# Mutating an antibody Fv against a bacterial DUF4160 protein

The target is a bacterial DUF4160 domain-containing protein, possibly just one domain of it: MPAITRFRGLNIGIYTADHRPAHVHVEGAGLLIVFYLNCWTGPVAIRESYGANSKTEKQVANFLNENLQLLCTAWENFHGDPT

The starting Fv, with heavy and light chains each numbered sequentially: VH: QVQLVQSGAEVKKPGSSVKVSCKASGGTSKNYLVGWVRQAPGQGLEWVGSVIPSKGIINYARKFQGRVTITADKSSNIAYMELTSLRFEDTAVYYCARNTGPGDPDGPGGGYTDFDVWGQGTTVTVSS VL: QSALTQPPSASGSPGQSVTISCTGTYNDIGATNSVSWYQQHAGKVPKLMIFEVSQRASGVPDRFSGSKSGNTASLTVSGLQAEDEADYYCSSFDVEEKEWVFGGGTKLTVL

Co-folded model of the target and the binder:
């Protein structure tokens, strides 16, 4: 999984063999969260979450929303239209 | 192309423990979730817990917290579910199931949300 | 609370359409698109039919379709055939409890 960006030691990436709807994987520190991006306007939404508490989920979601253009462009580069 | 083969049927007494194994063969994904789902006679499906072996992430349904232990041996591609302090209502068929995982060209491509491969089931009967 | 509610039975005649509902809460159906549907024939293991609300699994005919509105997901079987007689289960991820949850199941009878 190529990492698109990082947040507090967590890798945020997109798998190259993946499907719509547009989403990112957040991995590291014993956790895995999958967020729908809801491109291009957001807000991101949790699809599934393992090993993370609510505080971490909110902090990551805020970061993803602030970087939504970057993440949606990255998805589009790998998989085409993210909507 | 992934196949899941489970250990054989078990007959147990109340208060004892059972450990069910699930061996995977085939497939190329390294990032998969093994889920455990049970079905009591004439009843519906019930999630017990899961493991993501590549990440060491384990989740249990609240109903089973404290009685269930789920583990995985990455080198052998075997996952285990152990249920302790068995009760009569634990009589069920126990399934292992998995997705093919993210980034698998043979998988659904969505992440860990769907169980597209199921083991044959292991019948656990709790009787005195 | 996290349990998904399905009607215990549904029926239709060959060629007709039947819709099976799956009602939950905001945290398991409304907030996420993780809804899946499983078919289980008597004595068989469950088979994934629909995932991510509306996506058909490989080999599933297009007469099976899924949707959701608010906190209710739906499976529609059109052009009903005898082999569609089975139990159907919905499932989803509860984002608050961090659990996978299943519906109680619906026995579909083809009349």
């Amino acid at each position: 999984m190529p990492a698109i960006t990082r947040f507090r030691g967590l890798n945020i990436g997109i798998y190259t063999a993946d499907h719509r709807p547009a989403h990112v994987h957040v991995e590291g520190a014993g956790l895995l969260i999958v967020f729908y991006l809801n491109c291009w306007t957001g807000p991101v939404a949790i699809r599934e979450s393992y090993g993370a508490n609510s505080k971490t989920e909110k902090q990551v979601a805020n970061f993803l929303n602030e970087n939504l253009q970057l993440l949606c462009t990255a998805w589009e580069n790998f998989h085409g239209d993210p909507t | 192309q992934v196949q899941l083969v489970q250990s054989g049927a078990e007959v147990k007494k109340p208060g004892s423990s059972v450990k069910v194994s699930c061996k995977a063969s085939g497939g190329t994904s390294k990032n998969y979730l093994v889920g455990w789902v049970r079905q009591a006679p004439g009843q519906g499906l019930e999630w017990v817990g899961s493991v993501i072996p590549s990440k060491g992430i384990i989740n249990y349904a609240r109903k089973f917290q404290g009685r269930v232990t789920i583990t995985a041996d990455k080198s052998s591609n075997i996952a285990y579910m152990e249920l302790t302090s068995l009760r009569f209502e634990d009589t069920a068929v126990y399934y292992c199931a998995r997705n093919t995982g993210p980034g698998d060209p043979d998988g659904p491509g969505g992440g860990y949300t769907d169980f597209d491969v199921w083991g044959q089931g292991t019948t656990v009967t709790v009787s005195s | 609370q996290s349990a998904l509610t399905q009607p215990p039975s549904a029926s239709g005649s060959p060629g007709q359409s039947v819709t099976i509902s799956c009602t939950g809460t905001y945290n398991d159906i409304g907030a996420t698109n993780s809804v899946s549907w499983y078919q289980q024939h008597a004595g068989k293991v469950p088979k994934l039919m629909i995932f991510e609300v509306s996506q058909r699994a490989s080999g599933v005919p297009d007469r099976f379709s899924g949707s959701k509105s608010g906190n209710t997901a739906s499976l529609t079987v059109s052009g009903l055939q005898a082999e569609d007689e089975a139990d159907y289960y919905c499932s989803s991820f509860d984002v608050e409890e961090k659990e996978w949850v299943f519906g109680g199941g619906t026995k579909l009878t083809v009349l």

However plausible they look, all the structures and binding effects here are computed, not measured.

## Trial 1

Heavy Thr113→Ser is predicted to improve binding. In this CDR-H3 position, threonine packs against target Glu48, whereas serine only grazes Arg47 and Glu48. Light Phe93 also picks up target Tyr50, so dropping a methyl group may let the neighbouring loops settle more closely. This design becomes the baseline, the one that further mutations build on.

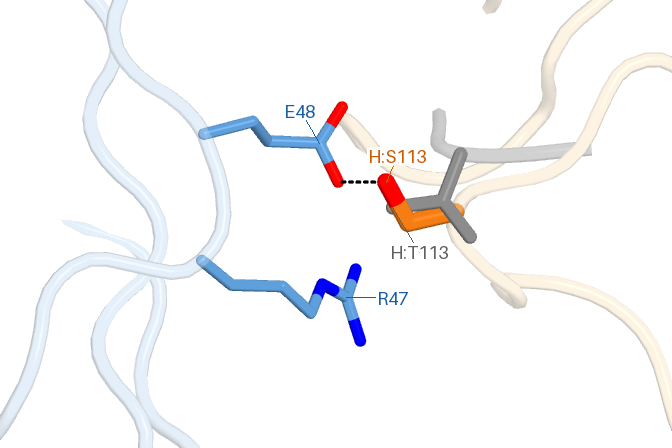
Heavy Thr113→Ser beside target Arg47 and Glu48, with the old side chain gray, the new one orange and target residues blue. In every panel, a dashed line is a polar contact in that particular model; a bond that most other predictions lack is treated as absent in the text.

## Trial 2

Heavy Ser113→Lys gives a poorer predicted binder. Lysine makes more contact, packing on target Arg47 and Glu48 and forming a backbone hydrogen bond with Glu48. But it also brings bulk and positive charge next to an arginine. Since serine beats both threonine and lysine, this spot probably suits a small residue. Ser113 stays.

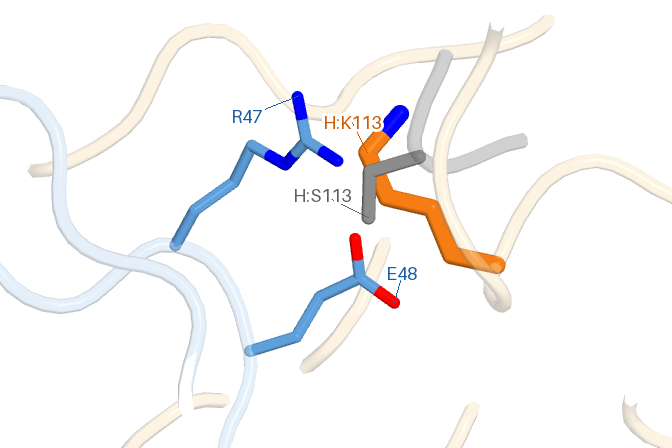
Heavy Ser113→Lys with target Arg47 and Glu48.

## Trial 3

Heavy Tyr112→Asp ranks lower than the baseline. The CDR-H3 backbone keeps its hydrogen bond to target His19, but the ring's packing on that histidine is gone. Aspartate gains a salt bridge to target Arg47 while sitting near the like charge of Asp18. The new ion pair apparently cannot pay for that repulsion and the missing ring.

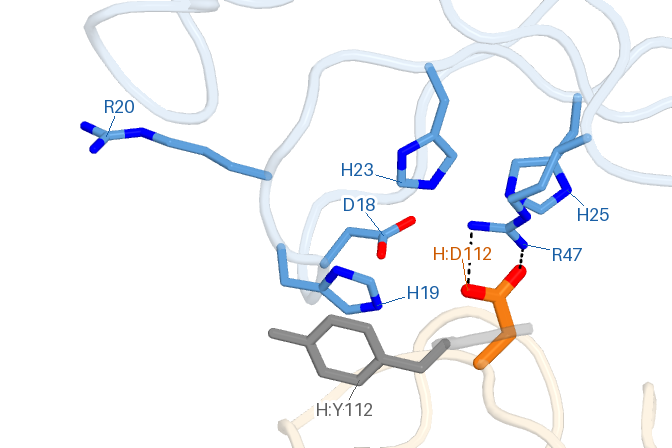
Heavy Tyr112→Asp among target Asp18, His19, Arg20 and Arg47.

## Trial 4

Heavy Gly101→Asn/Asp104→Tyr, both in CDR-H3, is predicted to impair binding. Tyrosine packs on target Ala17, which aspartate only brushed. However, Gly101's backbone hydrogen bond to target Arg47 disappears, asparagine finds no lasting partner, and light Phe93 loses target Tyr50. The loop may need glycine's compactness, though the two mutations cannot be judged separately.

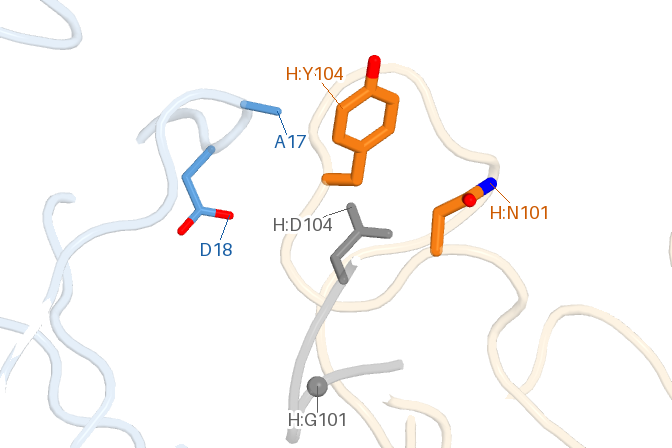
Heavy Gly101→Asn/Asp104→Tyr near target Ala17 and Asp18, with the old binder laid onto the new pose.

## Trial 5

Light Ser34→Ala/Gln55→Ile makes a better predicted binder. In CDR-L1, alanine packs on target Arg47, where serine made only glancing contact. In CDR-L2, isoleucine reaches target His19, while glutamine had no stable contact. Light Thr32 and Glu52 add packing on target Arg47 and Pro21, respectively. Nonpolar groups plausibly suit the histidine ring and arginine's carbon chain, but the credit belongs to the pair, and both join the baseline.

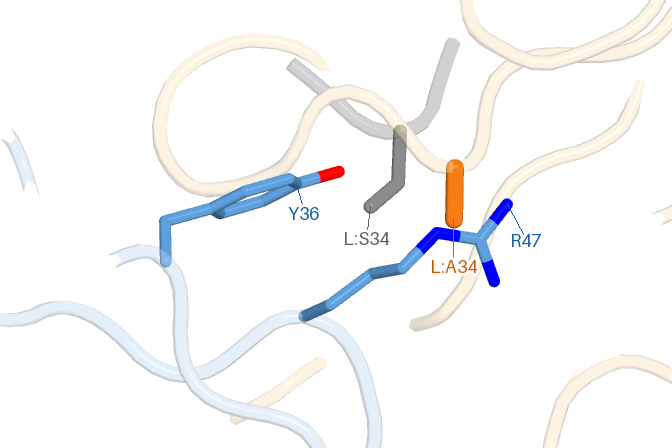
Light Ser34→Ala with target Tyr36 and Arg47.

## Trial 6

With heavy Pro105→Tyr/light Phe93→Glu, the design ranks far lower. In the baseline, the CDR-H3 proline rests on target Tyr15 and His25, and the CDR-L3 phenylalanine covers Glu48, Ser49 and Tyr50. The variant cannot be placed on the target with confidence, so its contacts are unknown. Either losing proline's rigidity or putting an acid near Glu48 could be responsible.

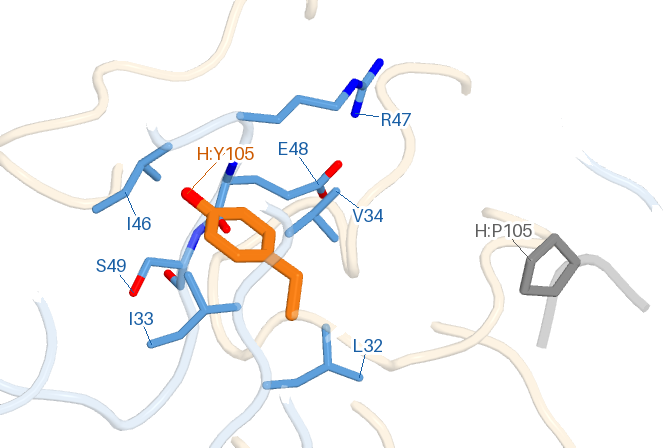
Heavy Pro105→Tyr near target Leu32, Val34, Arg47 and Glu48, with the variant laid onto the earlier design's pose.

## Trial 7

Light Glu52→Gln is predicted to impair binding severely. This CDR-L2 glutamate forms a salt bridge with target Arg47, hydrogen-bonds to Tyr36 and packs on His19, Pro21 and Tyr36. Glutamine is nearly the same shape but neutral, and it merely skims the site. Heavy Asp114, light Thr32 and light Ala34 all lose Arg47 too, suggesting that the charge holds the arginine in place for its other partners.

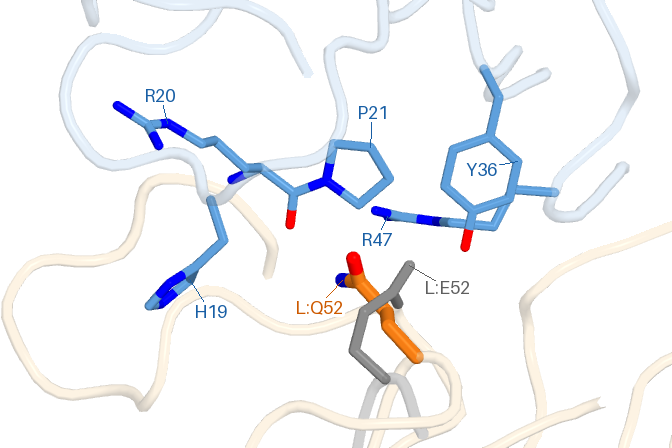
Light Glu52→Gln with target His19, Pro21, Tyr36 and Arg47.

## Trial 8

Heavy Thr100→Leu ranks higher and enters the baseline. Neither side chain at this CDR-H3 position makes a persistent target contact. Elsewhere, heavy Ile52 gains packing on target Leu32, and light Lys98 on target Asn53. Leucine might support the loop from within the antibody, but the contacts do not establish a cause.

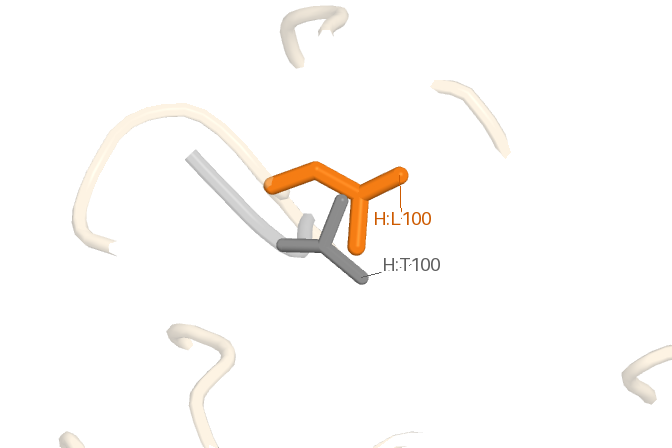
Heavy Thr100→Leu, with no target residue close enough to draw.

## Trial 9

Heavy Ile57→Leu/light Phe93→Ile is a poorer predicted binder. Leucine in CDR-H2 keeps the same packing on target Gly30, Leu31 and Tyr50. Isoleucine at light 93, though, does not reproduce the ring's coverage of target Glu48 through Tyr50. Despite some new contacts elsewhere, heavy Asp114 and light Thr32 lose target Arg47. The missing ring is the likelier cause, although this trial does not isolate it.

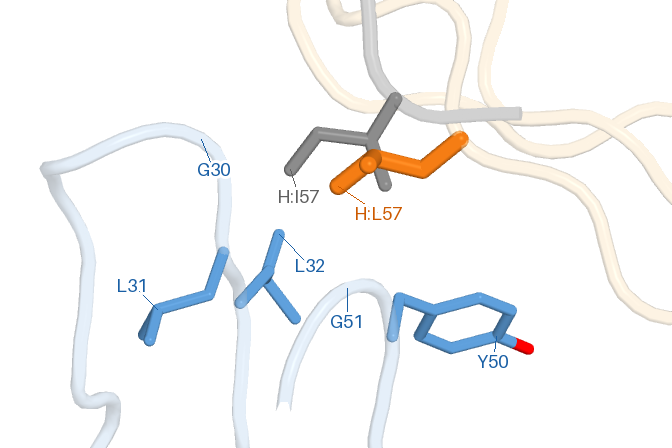
Heavy Ile57→Leu against target Gly30, Leu31 and Tyr50.

## Trial 10

Heavy Gly101→Arg/Asp104→Gln ranks much lower. Arginine's contacts look attractive: where glycine barely met the target, it makes a salt bridge to Glu27 and both packs on and hydrogen-bonds to Tyr15. But position 104 gives up its own packing on Tyr15, heavy Tyr112 stops packing on target His19 and Arg47, and heavy Ile52 loses target Leu32. The pair seems to rearrange CDR-H3 at a cost greater than the new bonds repay.

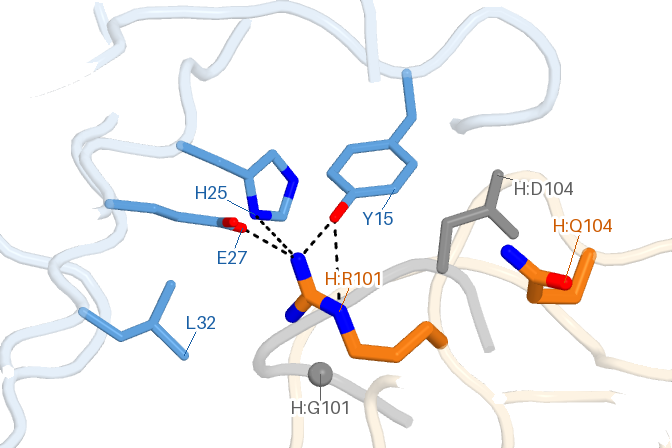
Heavy Gly101→Arg/Asp104→Gln with target Tyr15, His25 and Glu27, the old binder laid onto the new pose.

## Trial 11

Heavy Gly101→Ala/light Lys98→Arg leaves predicted binding about the same, and the baseline is kept. Alanine adds packing on target Glu48. In CDR-L3, arginine preserves lysine's salt bridge to target Glu57 and packing on Asn53, trading a hydrogen bond to Ser54 for one to the Ala52 backbone. Both conservative swaps look tolerable, unless their effects cancel.

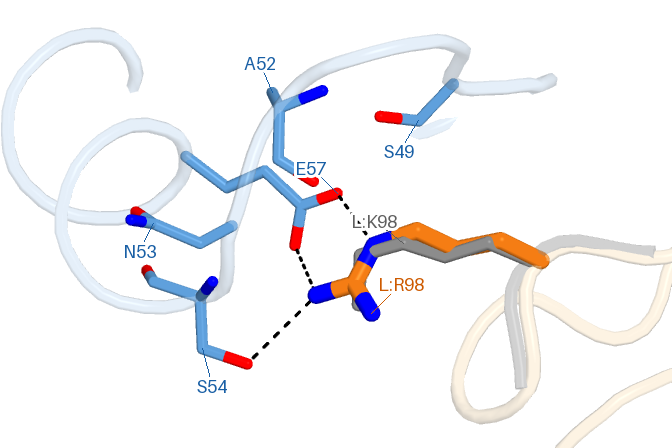
Light Lys98→Arg with target Ala52, Asn53, Ser54 and Glu57.

## Trial 12

Light Thr32→Val yields a far poorer predicted binder. The CDR-L1 threonine packs on target Arg47 and hydrogen-bonds to its backbone. Valine has a similar shape but no hydroxyl, and makes only faint contact. The Fv shifts on the target, and heavy Tyr112 loses its packing on His19 and Arg47. That hydroxyl probably helps fix the binding orientation.

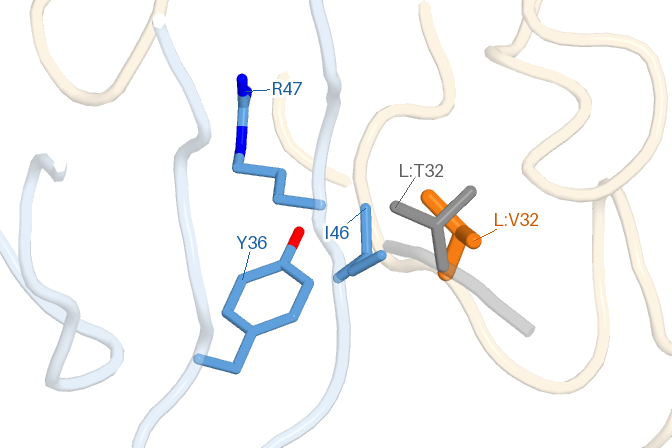
Light Thr32→Val beside target Tyr36, Ile46 and Arg47.

## Trial 13

Heavy Asn59→Val/Tyr112→Gly is predicted to weaken binding. Valine in CDR-H2 packs on target Tyr50, which asparagine hardly reached. Glycine forms a backbone hydrogen bond with target Glu48, but forfeits tyrosine's packing on His19 and Arg47 and its hydrogen bond to Arg47. The pose also moves. Together with trial 3, this suggests the ring matters, though valine's share is unknown.

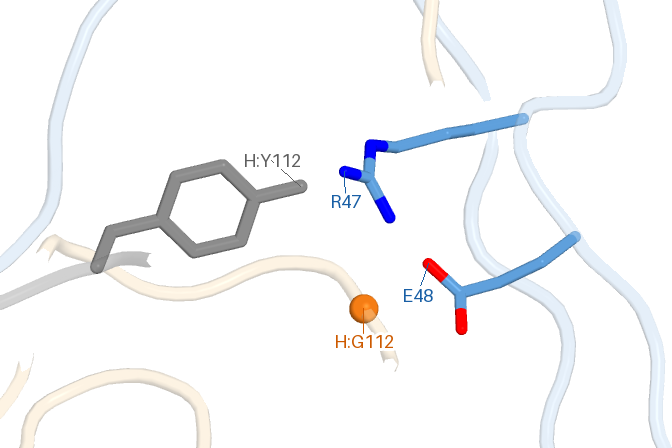
Heavy Tyr112→Gly near target Arg47 and Glu48, with the old binder laid onto the new pose.

## Trial 14

Heavy Asn31→Met ranks far below the baseline. The CDR-H1 asparagine only brushes target Tyr15, and methionine makes no consistent contact. Light Lys98 loses target Asn53 and Ser54 and packs on Ser49 instead. These changes do not readily explain so large a drop.

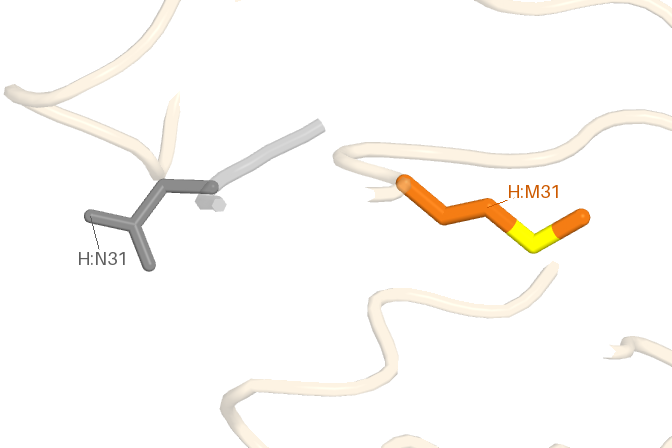
Heavy Asn31→Met, with the old binder laid onto the new pose and no target residue near enough to show.

## Trial 15

For light Thr32→Trp, the prediction is sharply impaired binding. Tryptophan packs on target Tyr36 and Ala45, but both of threonine's interactions with Arg47 are lost. Light Asn33 also stops packing on Tyr36, and light Phe93 on Ser49. Valine and tryptophan differ greatly in size and both fare badly, which points to the hydrogen bond that neither supplies.

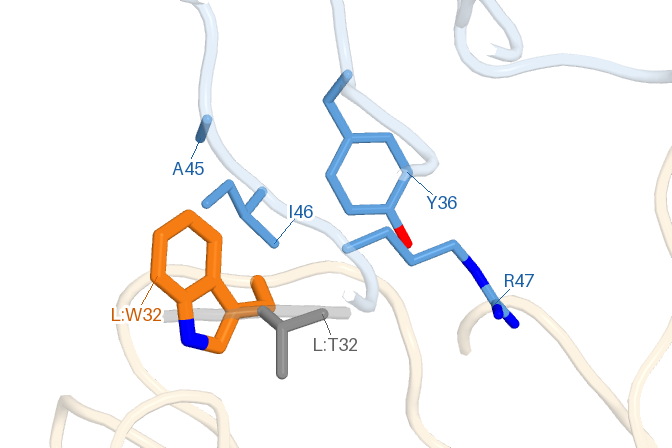
Light Thr32→Trp with target Tyr36, Ala45 and Arg47.

## Trial 16

Heavy Asp114→Leu/light Lys98→Arg is a much poorer predicted binder. Leucine removes a CDR-H3 charge that lies uncomfortably near target Glu48, but also removes its salt bridge to Arg47. Heavy Tyr112 loses its packing on target His19 and Arg47. Light Arg98 still pairs with target Glu57 and appeared tolerable in trial 11, so the lost aspartate is the main suspect.

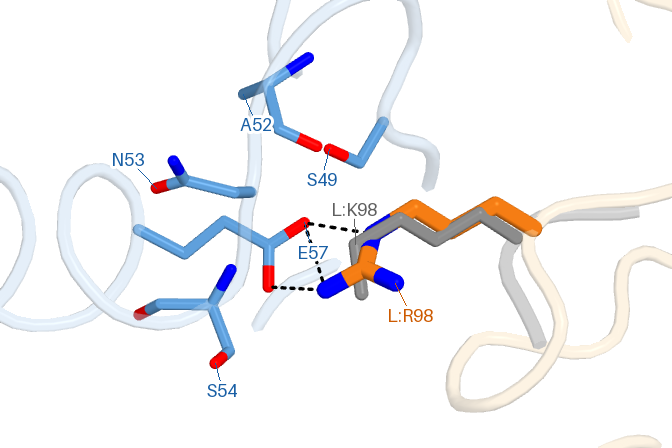
Light Lys98→Arg near target Ala52, Asn53, Ser54 and Glu57.

## Trial 17

Light Phe93→His drops the design far down the ranking. Histidine keeps the packing on target Glu48 but loses Ser49 and Tyr50. The Fv repositions, and heavy Tyr112 no longer packs on target His19 and Arg47. A smaller, more polar ring seems unable to stand in for phenylalanine, in line with the paired glutamate and isoleucine variants.

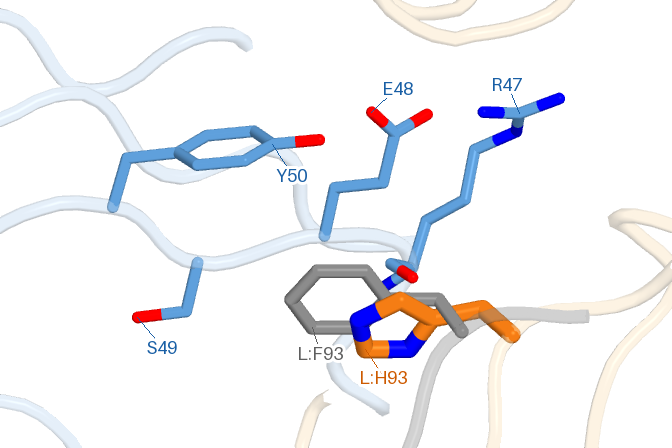
Light Phe93→His along target Arg47, Glu48, Ser49 and Tyr50.

## The final design

The best design is the baseline from trial 8, carrying heavy Thr100→Leu/Thr113→Ser and light Ser34→Ala/Gln55→Ile. It is a far better predicted binder than the start, with a confidently modelled interface.

Final sequence: VH: QVQLVQSGAEVKKPGSSVKVSCKASGGTSKNYLVGWVRQAPGQGLEWVGSVIPSKGIINYARKFQGRVTITADKSSNIAYMELTSLRFEDTAVYYCARNLGPGDPDGPGGGYSDFDVWGQGTTVTVSS VL: QSALTQPPSASGSPGQSVTISCTGTYNDIGATNAVSWYQQHAGKVPKLMIFEVSIRASGVPDRFSGSKSGNTASLTVSGLQAEDEADYYCSSFDVEEKEWVFGGGTKLTVL

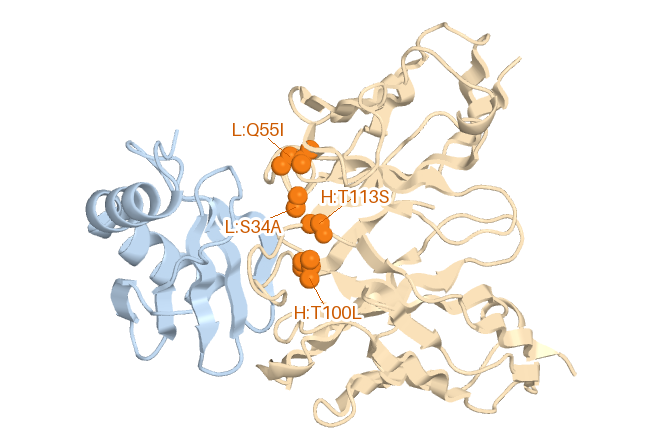
The final complex, with the target pale blue, the binder pale orange and side chains that differ from the start as orange spheres.

## What this target wants from a binder

The predictions favor surrounding target Arg47. That means acids at light 52 and probably heavy 114, threonine's hydroxyl at light 32, and tyrosine at heavy 112, which also covers target His19. Nearby, they favor a small serine at heavy 113 and, as a pair, nonpolar light Ala34 and Ile55.

Along target Glu48 to Tyr50, the preference is for phenylalanine at light 93. Heavy Leu33, Ile52, Ile57 and Pro102 add hydrophobic packing on Tyr50, and light Trp100 hydrogen-bonds to it. Positive side chains at heavy 55 and light 98 meet target Glu27 and Glu57, although neither charge is tested by removal. Leucine at heavy 100 and asparagine at heavy 31 are favored for reasons the contacts leave unclear.

The predictions argue against neutralizing the acids around target Arg47, replacing light Thr32 with a hydrophobe, or giving up the rings at heavy 112 and light 93. Lysine at heavy 113 is also disfavored, and anything larger than alanine at heavy 101 looks risky. A new salt bridge or extra packing is a poor trade when it disturbs these existing contacts.